The target is a protein annotated as "DNA, complete genome", or possibly one domain of it.

Target sequence: MNWLKGTAAAVGLMVSCVAVADSAAQVELMDNLHQRMLDALQASSVDQVTEVFGDLDRYRPGIRSSANETCFKAYEALGWVLSDLVVQADMEDPLPELKGHQKDYEQKRLACKAGA

Starting minibinder sequence: MTKKEIKKEIRKVVKSMQSKSAEAVIISGMIVGSRGGNAELYEKALEDSPLPEEQKEEIKKDIERLKELLKMLAQ

This is the structural model for those sequences.
């Protein structure tokens, strides 16, 4: 958001608080999607899994248009984790790559939370 | 094909899709999670994506293969 750059410097703490709140809101969204998927898989609910992916896709353009590249990378990493969780739940063998993707997501999520 | 073999093929196609784009990661999850159902959801997600048309065509082929494998698995 580039409107009021000069004013944003003077009101910068308040605009920066909004930008931090935007990152915090994006982390809350990611946490919500993540927990909803865990709940959907626990319930073995195809409809709930489908709804989570639908929302993940629906929110993606808004997250991508964010000036905060760090949060978009966390969101992409979340998509990978959610896809792996679903594939692992429906397949016979565990997905060894899931642990690495979960670690990558958590690192990027924390960077997003810090306002980077 | 045995169910174990079908699952291995599904995993291969999913990995192939995941390597192509972040959009394909999401779409592969949609397909597997719906067990090949709700085609309108993931077909629209692909159609609306900013991906090049050539890449969309590659992903469409992956989608059709994955749907076929999921049908085989359900039998």
């Amino acid at each position: 958001m580039n409107w009021l750059k000069g004013t944003a410097a003077a009101v910068g703490l308040m605009v920066s608080c909004v930008a931090v709140a935007d990152s915090a809101a994006q982390v809350e969204l990611m946490d919500n999607l993540h927990q909803r998927m865990l709940d959907a898989l626990q319930a073995s609910s195809v409809d709930q899994v489908t709804e989570v992916f639908g929302d993940l896709d629906r929110y993606r353009p808004g997250i991508r248009s964010s000036a905060n590249e760090t949060c978009f990378k966390a969101y992409e990493a979340l998509g990978w984790v959610l896809s792996d969780l679903v594939v692992q739940a429906d397949m016979e063998d565990p997905l060894p790559e899931l642990k690495g993707h979960q670690k990558d997501y958590e690192q990027k999520r924390l960077a997003c939370k810090a306002g980077a | 094909m045995t169910k174990k073999e079908i699952k291995k093929e599904i995993r291969k196609v999913v990995k192939s899709m995941q390597s192509k784009s972040a959009e394909a990661v999401i779409i592969s999850g949609m397909i597997v999670g719906s067990r090949g159902g709700n085609a309108e959801l993931y077909e629209k997600a692909l159609e609306d994506s900013p991906l090049p048309e050539e890449q969309k065509e590659e992903i469409k082929k992956d989608i059709e293969r994955l749907k076929e494998l999921l049908k085989m698995l359900a039998q």

All structures and binding effects here are computed predictions that only experiments could confirm.

## Round 1: Arg11Leu/Gly29Pro

In the binder's first helix, Arg11 rests on target Leu95 and forms a salt bridge with Glu97. Gly29, in the second helix, grazes target Phe53, Ser83 and Val86.

Predicted affinity following Arg11Leu/Gly29Pro turns out far lower, so the starting design remains the baseline. No reliable pose emerges. Proline may disrupt the helix, and leucine cannot keep the salt bridge.

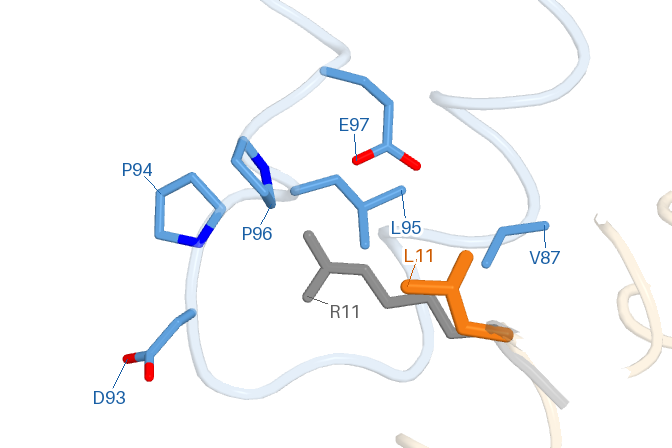
Arg11Leu, with the old side chain gray, the new one orange and target residues, including Leu95 and Glu97, blue. These views use one predicted model apiece and draw its polar contacts as dashes; a bond that most other predictions lack is treated as absent in the text.

## Round 2: Val14Met/Ala22Lys/Arg35His

Binder Val14 touches target Val87, Ala22 touches target Glu76, and the loop residue Arg35 pairs with target Asp90.

With Val14Met/Ala22Lys/Arg35His, the modelled complex seems much more loosely bound. The binder cannot be placed with confidence, so contacts cannot tell us which mutation hurts.

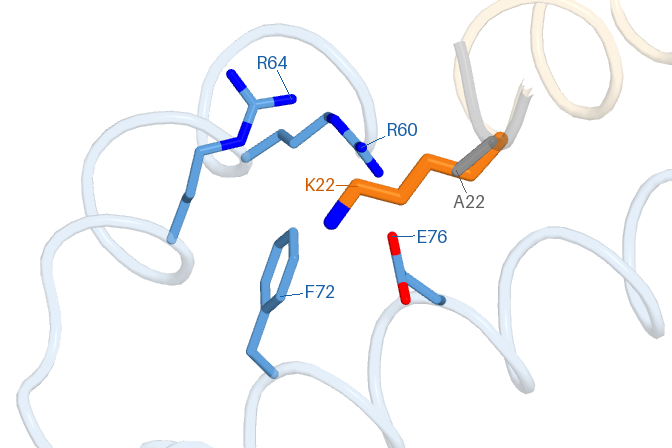
Ala22Lys, laid onto the earlier pose, near target Arg60 and Glu76.

## Round 3: Gln18Arg/Glu23Asp/Leu41Met

Binder Gln18 lies against target Trp80 and hydrogen bonds to Ser83 and Asp84. Glu23 forms a salt bridge with target Arg60, while Leu41, in the third helix, touches target Gly54.

This variant's predicted affinity increases, and it becomes the baseline. Arg18 keeps the Ser83 bond and forms salt bridges with target Asp84 and Glu97. Asp23 only brushes Arg60, and Met41 meets target Phe53. Binder Arg11 and Ser28 lose their links to Glu97 and Ser83, respectively. A positive charge between two acids plausibly helps, though no mutation is tested alone.

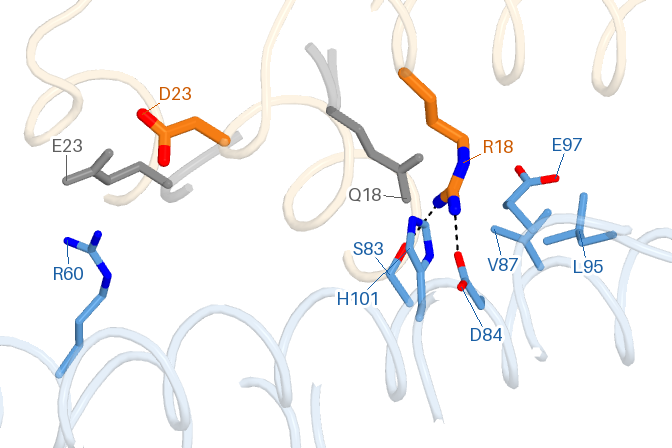
Gln18Arg and Glu23Asp with target Arg60, Ser83, Asp84 and Glu97.

## Round 4: Arg18Asn/Ile26Tyr

Binder Arg18 holds target Ser83, Asp84 and Glu97, while Ile26, in the second helix, leans on target Trp80.

Computed affinity following Arg18Asn/Ile26Tyr turns out far lower. The pose shifts: Asn18 touches Trp80, and Tyr26 reaches target Leu56, Asp57 and Arg60. Losing arginine's salt bridges and fitting in a large ring could both be costly.

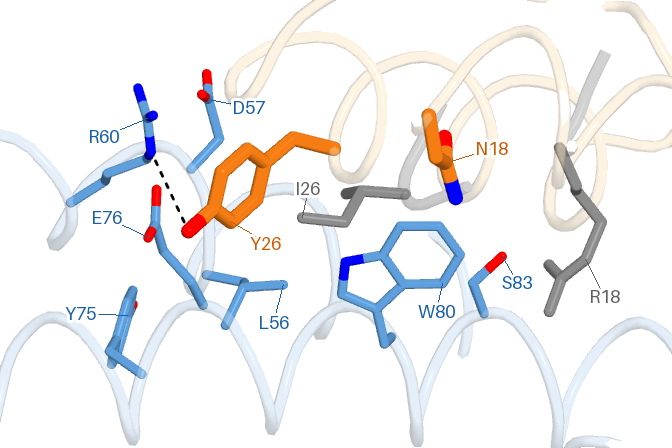
Ile26Tyr and Arg18Asn with target Leu56, Asp57, Arg60 and Trp80.

## Round 5: Met41Ile

Binder Met41 sits against target Phe53. With Met41Ile, the modelled complex seems more loosely bound. Ile41 merely skims target Thr50, suggesting that the shorter, branched side chain lacks methionine's reach.

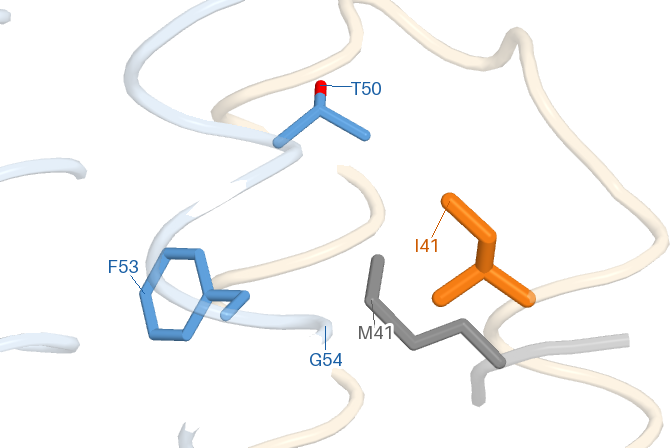
Met41Ile with target Thr50, Phe53 and Gly54.

## Round 6: Lys44Arg

Lys44, in the binder's third helix, forms a salt bridge with target Asp57.

The Lys44Arg variant's predicted affinity increases, and the mutation joins the baseline. Arg44 keeps the bridge and also packs against Asp57, while binder Ser34 gains contact with target Thr50. Arginine's broad, flat tip probably adds contact area at the same charge.

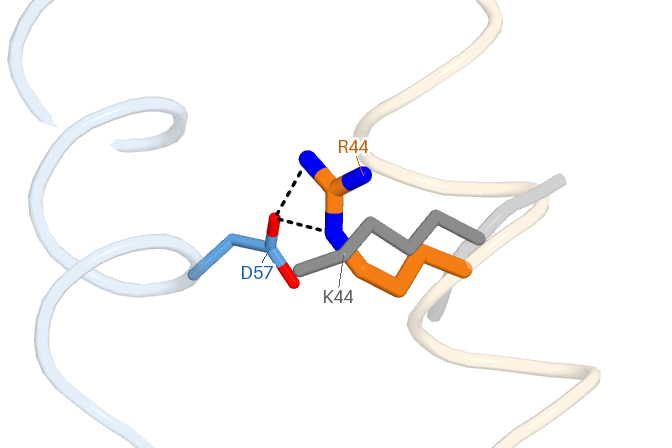
Lys44Arg beside target Asp57.

## Round 7: Gly29Ile

The backbone of binder Gly29 now hydrogen bonds to target Ser83. Expected affinity following Gly29Ile turns out far lower, with no dependable pose. The helix probably lies too close to the target here to fit a bulky side chain, which is also consistent with the earlier proline result.

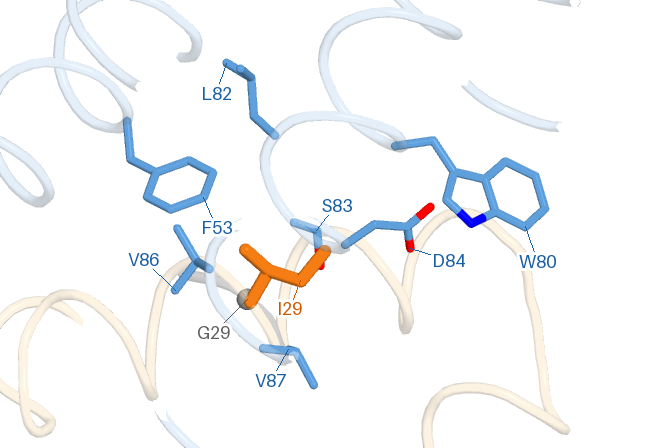
Gly29Ile, laid onto the earlier pose, among target Phe53, Ser83 and Val86.

## Round 8: Gly33Tyr/Met41Gln

Gly33, in the binder's second helix, lightly touches target Val46, Val49, Thr50, Val86 and Asp90. Met41 covers target Phe53 and Gly54.

With Gly33Tyr/Met41Gln, the predicted complex seems much more loosely bound. Tyr33 contacts the target's Leu41, Val46, Val49 and Val86, but the pose shifts and Gln41 finds no lasting partner. The ring may wedge the binder out of position.

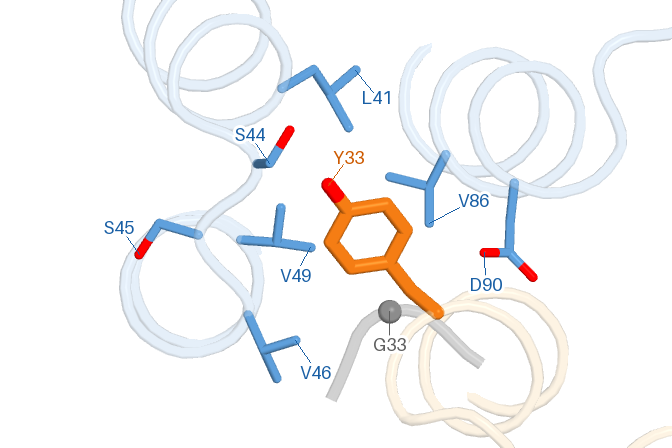
Gly33Tyr with target Leu41, Val46, Val49 and Val86.

## Round 9: Ala22Met

Ala22, early in the binder's second helix, rests on target Trp80.

The Ala22Met variant's computed affinity falls sharply. Met22 contacts target Arg60 and Glu76 instead, and binder Arg18 and Gly29 both lose their hydrogen bonds to target Ser83. A small residue here seems to let the helix sit close.

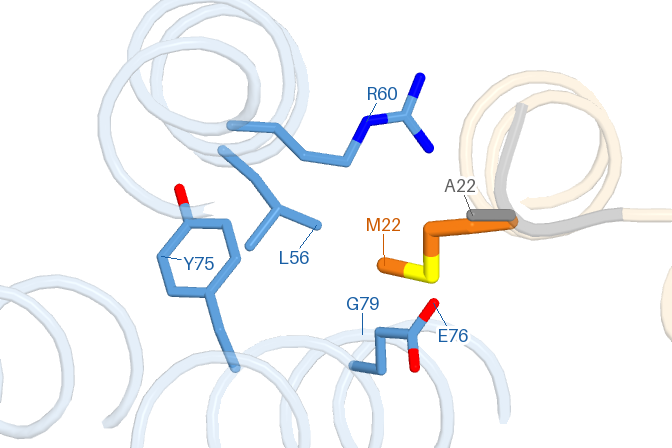
Ala22Met near target Arg60 and Glu76, with the old binder laid onto the new pose.

## Round 10: Ile26Gln/Gly33Tyr

Binder Ile26 lies over target Gly79, and Gly33 grazes the target patch around Val49 and Val86.

Predicted affinity following Ile26Gln/Gly33Tyr turns out far lower. Gln26 touches target Phe53, Tyr33 finds the same partners as in round 8, and the pose shifts again. The repeat casts suspicion on tyrosine without isolating it.

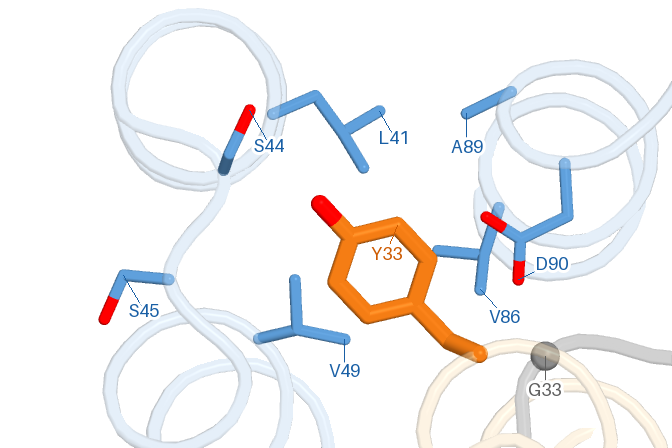
Gly33Tyr with target Leu41, Val49, Val86 and Asp90.

## Round 11: Ile26Phe/Ser34Val/Arg44Lys

Binder Ile26, Ser34 and Arg44 contact target Gly79, Thr50 and Asp57, respectively.

With Ile26Phe/Ser34Val/Arg44Lys, the modelled complex seems far more loosely bound. Phe26 keeps Gly79 and adds target Leu56, Val34 stays on Thr50, and Lys44 has no stable contact. Undoing round 6 probably contributes, though the other mutations may too.

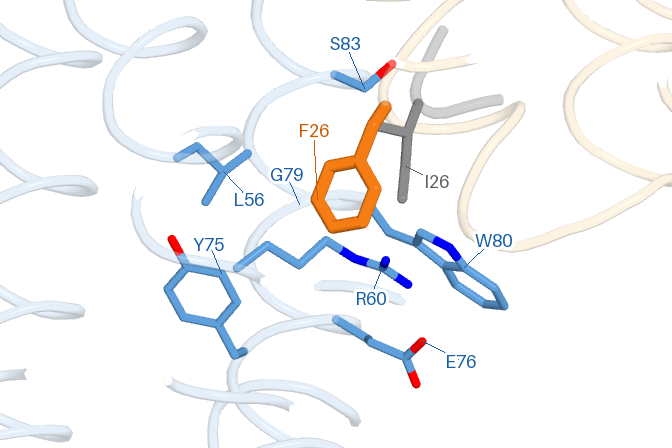
Ile26Phe with target Leu56, Gly79 and Trp80.

## Round 12: Arg35Lys

From the binder's loop, Arg35 touches target Val46 and forms a salt bridge with Asp90.

The Arg35Lys variant's predicted affinity drops steeply. Lys35 keeps both interactions, so its own contacts don't explain the loss. Elsewhere the packing rearranges, with binder Val14, Ala22 and Ser34 leaving target Val87, Trp80 and Thr50.

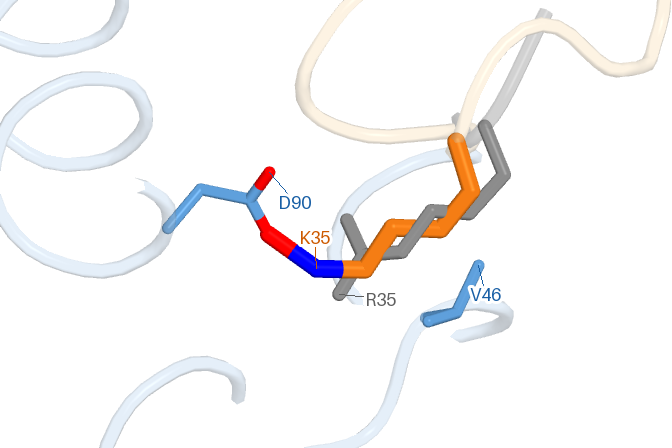
Arg35Lys with target Val46 and Asp90.

## Round 13: Ile26Thr

Binder Ile26 covers target Gly79. Computed affinity following Ile26Thr turns out far lower. Thr26 touches target Leu56 in a shifted pose, and packing against target Trp80, Thr50 and Val46 is lost. Threonine is branched like isoleucine but smaller and more polar, so it may fill this spot poorly.

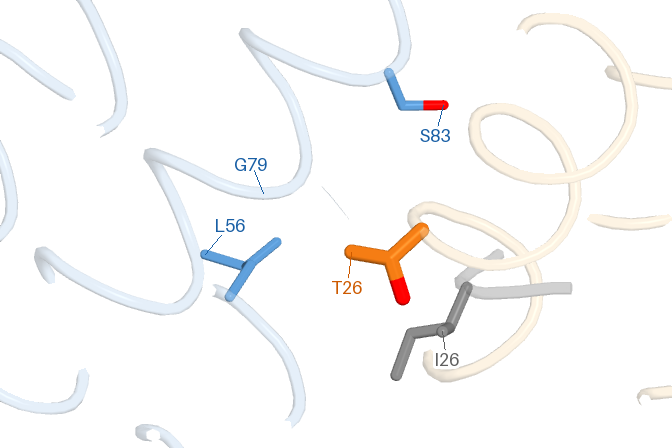
Ile26Thr near target Leu56, Gly79 and Ser83, with the old binder laid onto the new pose.

## Round 14: Arg11Phe

Binder Arg11 now lies against target Met91 and Asp93 and hydrogen bonds to the Met91 backbone.

With Arg11Phe, the predicted complex seems much more loosely bound. Phe11 finds hydrophobic partners in target Val87, Met91 and Leu95. Its ring cannot supply that hydrogen bond, and the new packing apparently fails to compensate.

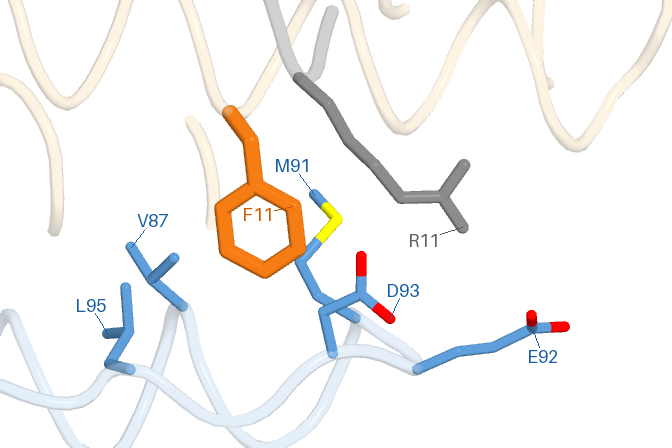
Arg11Phe with target Val87, Met91, Asp93 and Leu95.

## Round 15: Val14Ala/Ser34Arg/Asn38Glu

Binder Val14 touches target Val87, while Ser34 and the loop residue Asn38 both touch target Thr50.

This variant's expected affinity decreases greatly, and its pose is uncertain. Possible causes include lost valine packing, a crowded arginine, or repulsion between Glu38 and target Asp47 and Glu51.

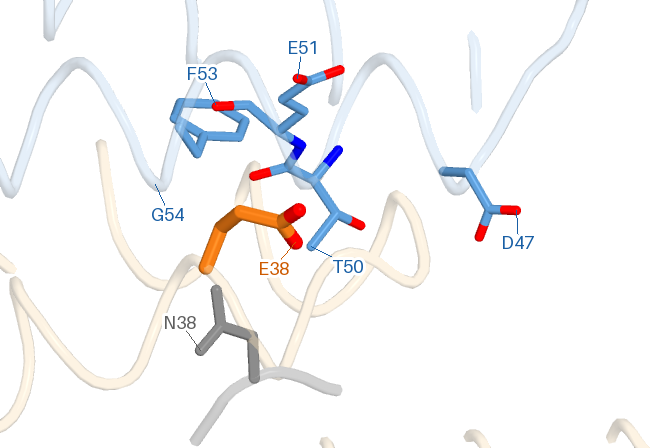
Asn38Glu, laid onto the earlier pose, near target Asp47, Thr50 and Glu51.

## Round 16: Asn38His

Binder Asn38 sits against target Thr50. Predicted affinity following Asn38His turns out far lower. His38 keeps that contact, but binder Ser34 loses Thr50, Ala22 leaves target Trp80, and Gly29 loses its bond to target Ser83. The bulkier ring may nudge the second helix out of place, outweighing a new salt bridge from Asp23 to target Arg64.

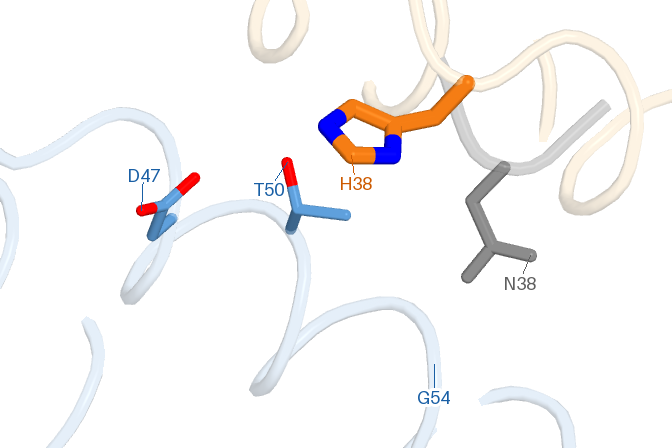
Asn38His with target Asp47, Thr50 and Gly54.

## Round 17: Lys4Glu/Arg35Phe

Lys4, in the binder's first helix, has no consistent target contact. Arg35 touches target Val46 and pairs with Asp90.

With Lys4Glu/Arg35Phe, the modelled complex seems more tightly bound, and both mutations are kept. Glu4 still has no partner, and Phe35 keeps Val46 without the salt bridge. Binder Met30 gains target Leu56, and Glu40 gains a backbone hydrogen bond to target Asp57. Against that, Met41 leaves target Phe53, Arg44 loses its salt bridge, and Asp23 approaches the like-charged target Glu76.

An aromatic ring may suit hydrophobic Val46, but an indirect effect of Glu4 cannot be excluded.

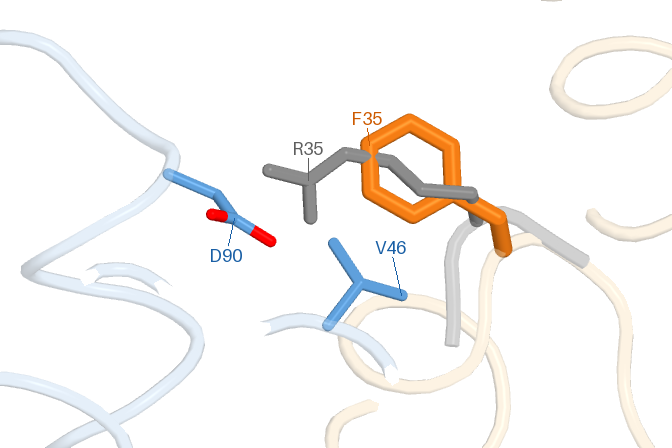
Arg35Phe with target Val46 and Asp90.

## What this target wants

The best design is the round 17 variant, predicted to bind far better than the start, with a confidently modelled interface. It carries Lys4Glu/Gln18Arg/Glu23Asp/Arg35Phe/Leu41Met/Lys44Arg.

Final sequence: MTKEEIKKEIRKVVKSMRSKSADAVIISGMIVGSFGGNAEMYERALEDSPLPEEQKEEIKKDIERLKELLKMLAQ

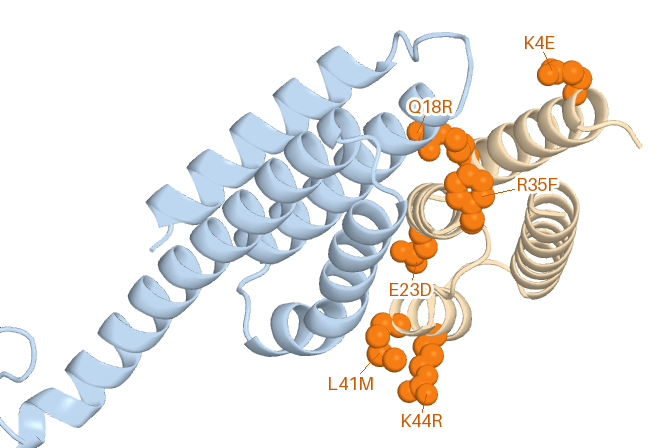
The final complex, with the target pale blue, the binder pale orange and side chains that differ from the start as orange spheres.

The predictions favor a second helix that sits close to the target. That means small binder residues at Ala22, Gly29 and Gly33, with hydrophobic Val25, Ile26 and Met30 covering target Trp80, Gly79 and the Phe53/Leu56 patch. The backbone at 25 and 29 hydrogen bonds to target Ser83.

On the first helix, they favor Arg18 facing target Ser83 and Asp84, Val14 on target Val87, and Arg11 beside target Met91. Around the loop, the preferred combination has Ser34 on target Thr50, Phe35 on target Val46, and Asn38 unchanged; a salt bridge to target Asp90 appears dispensable. The third helix holds target Asp57 through backbone bonds from residues 40 to 42, with Met41 and Tyr42 adding packing. Methionine is preferred to isoleucine at 41, and arginine to lysine at 44, although Arg44's salt bridge is absent from the final model.

The predictions argue against bulk at 22, 29 and probably 33, threonine at 26, and phenylalanine at 11. Even mutations that keep their own contacts, such as Arg35Lys and Asn38His, can disturb packing elsewhere, so judge each one across the whole interface.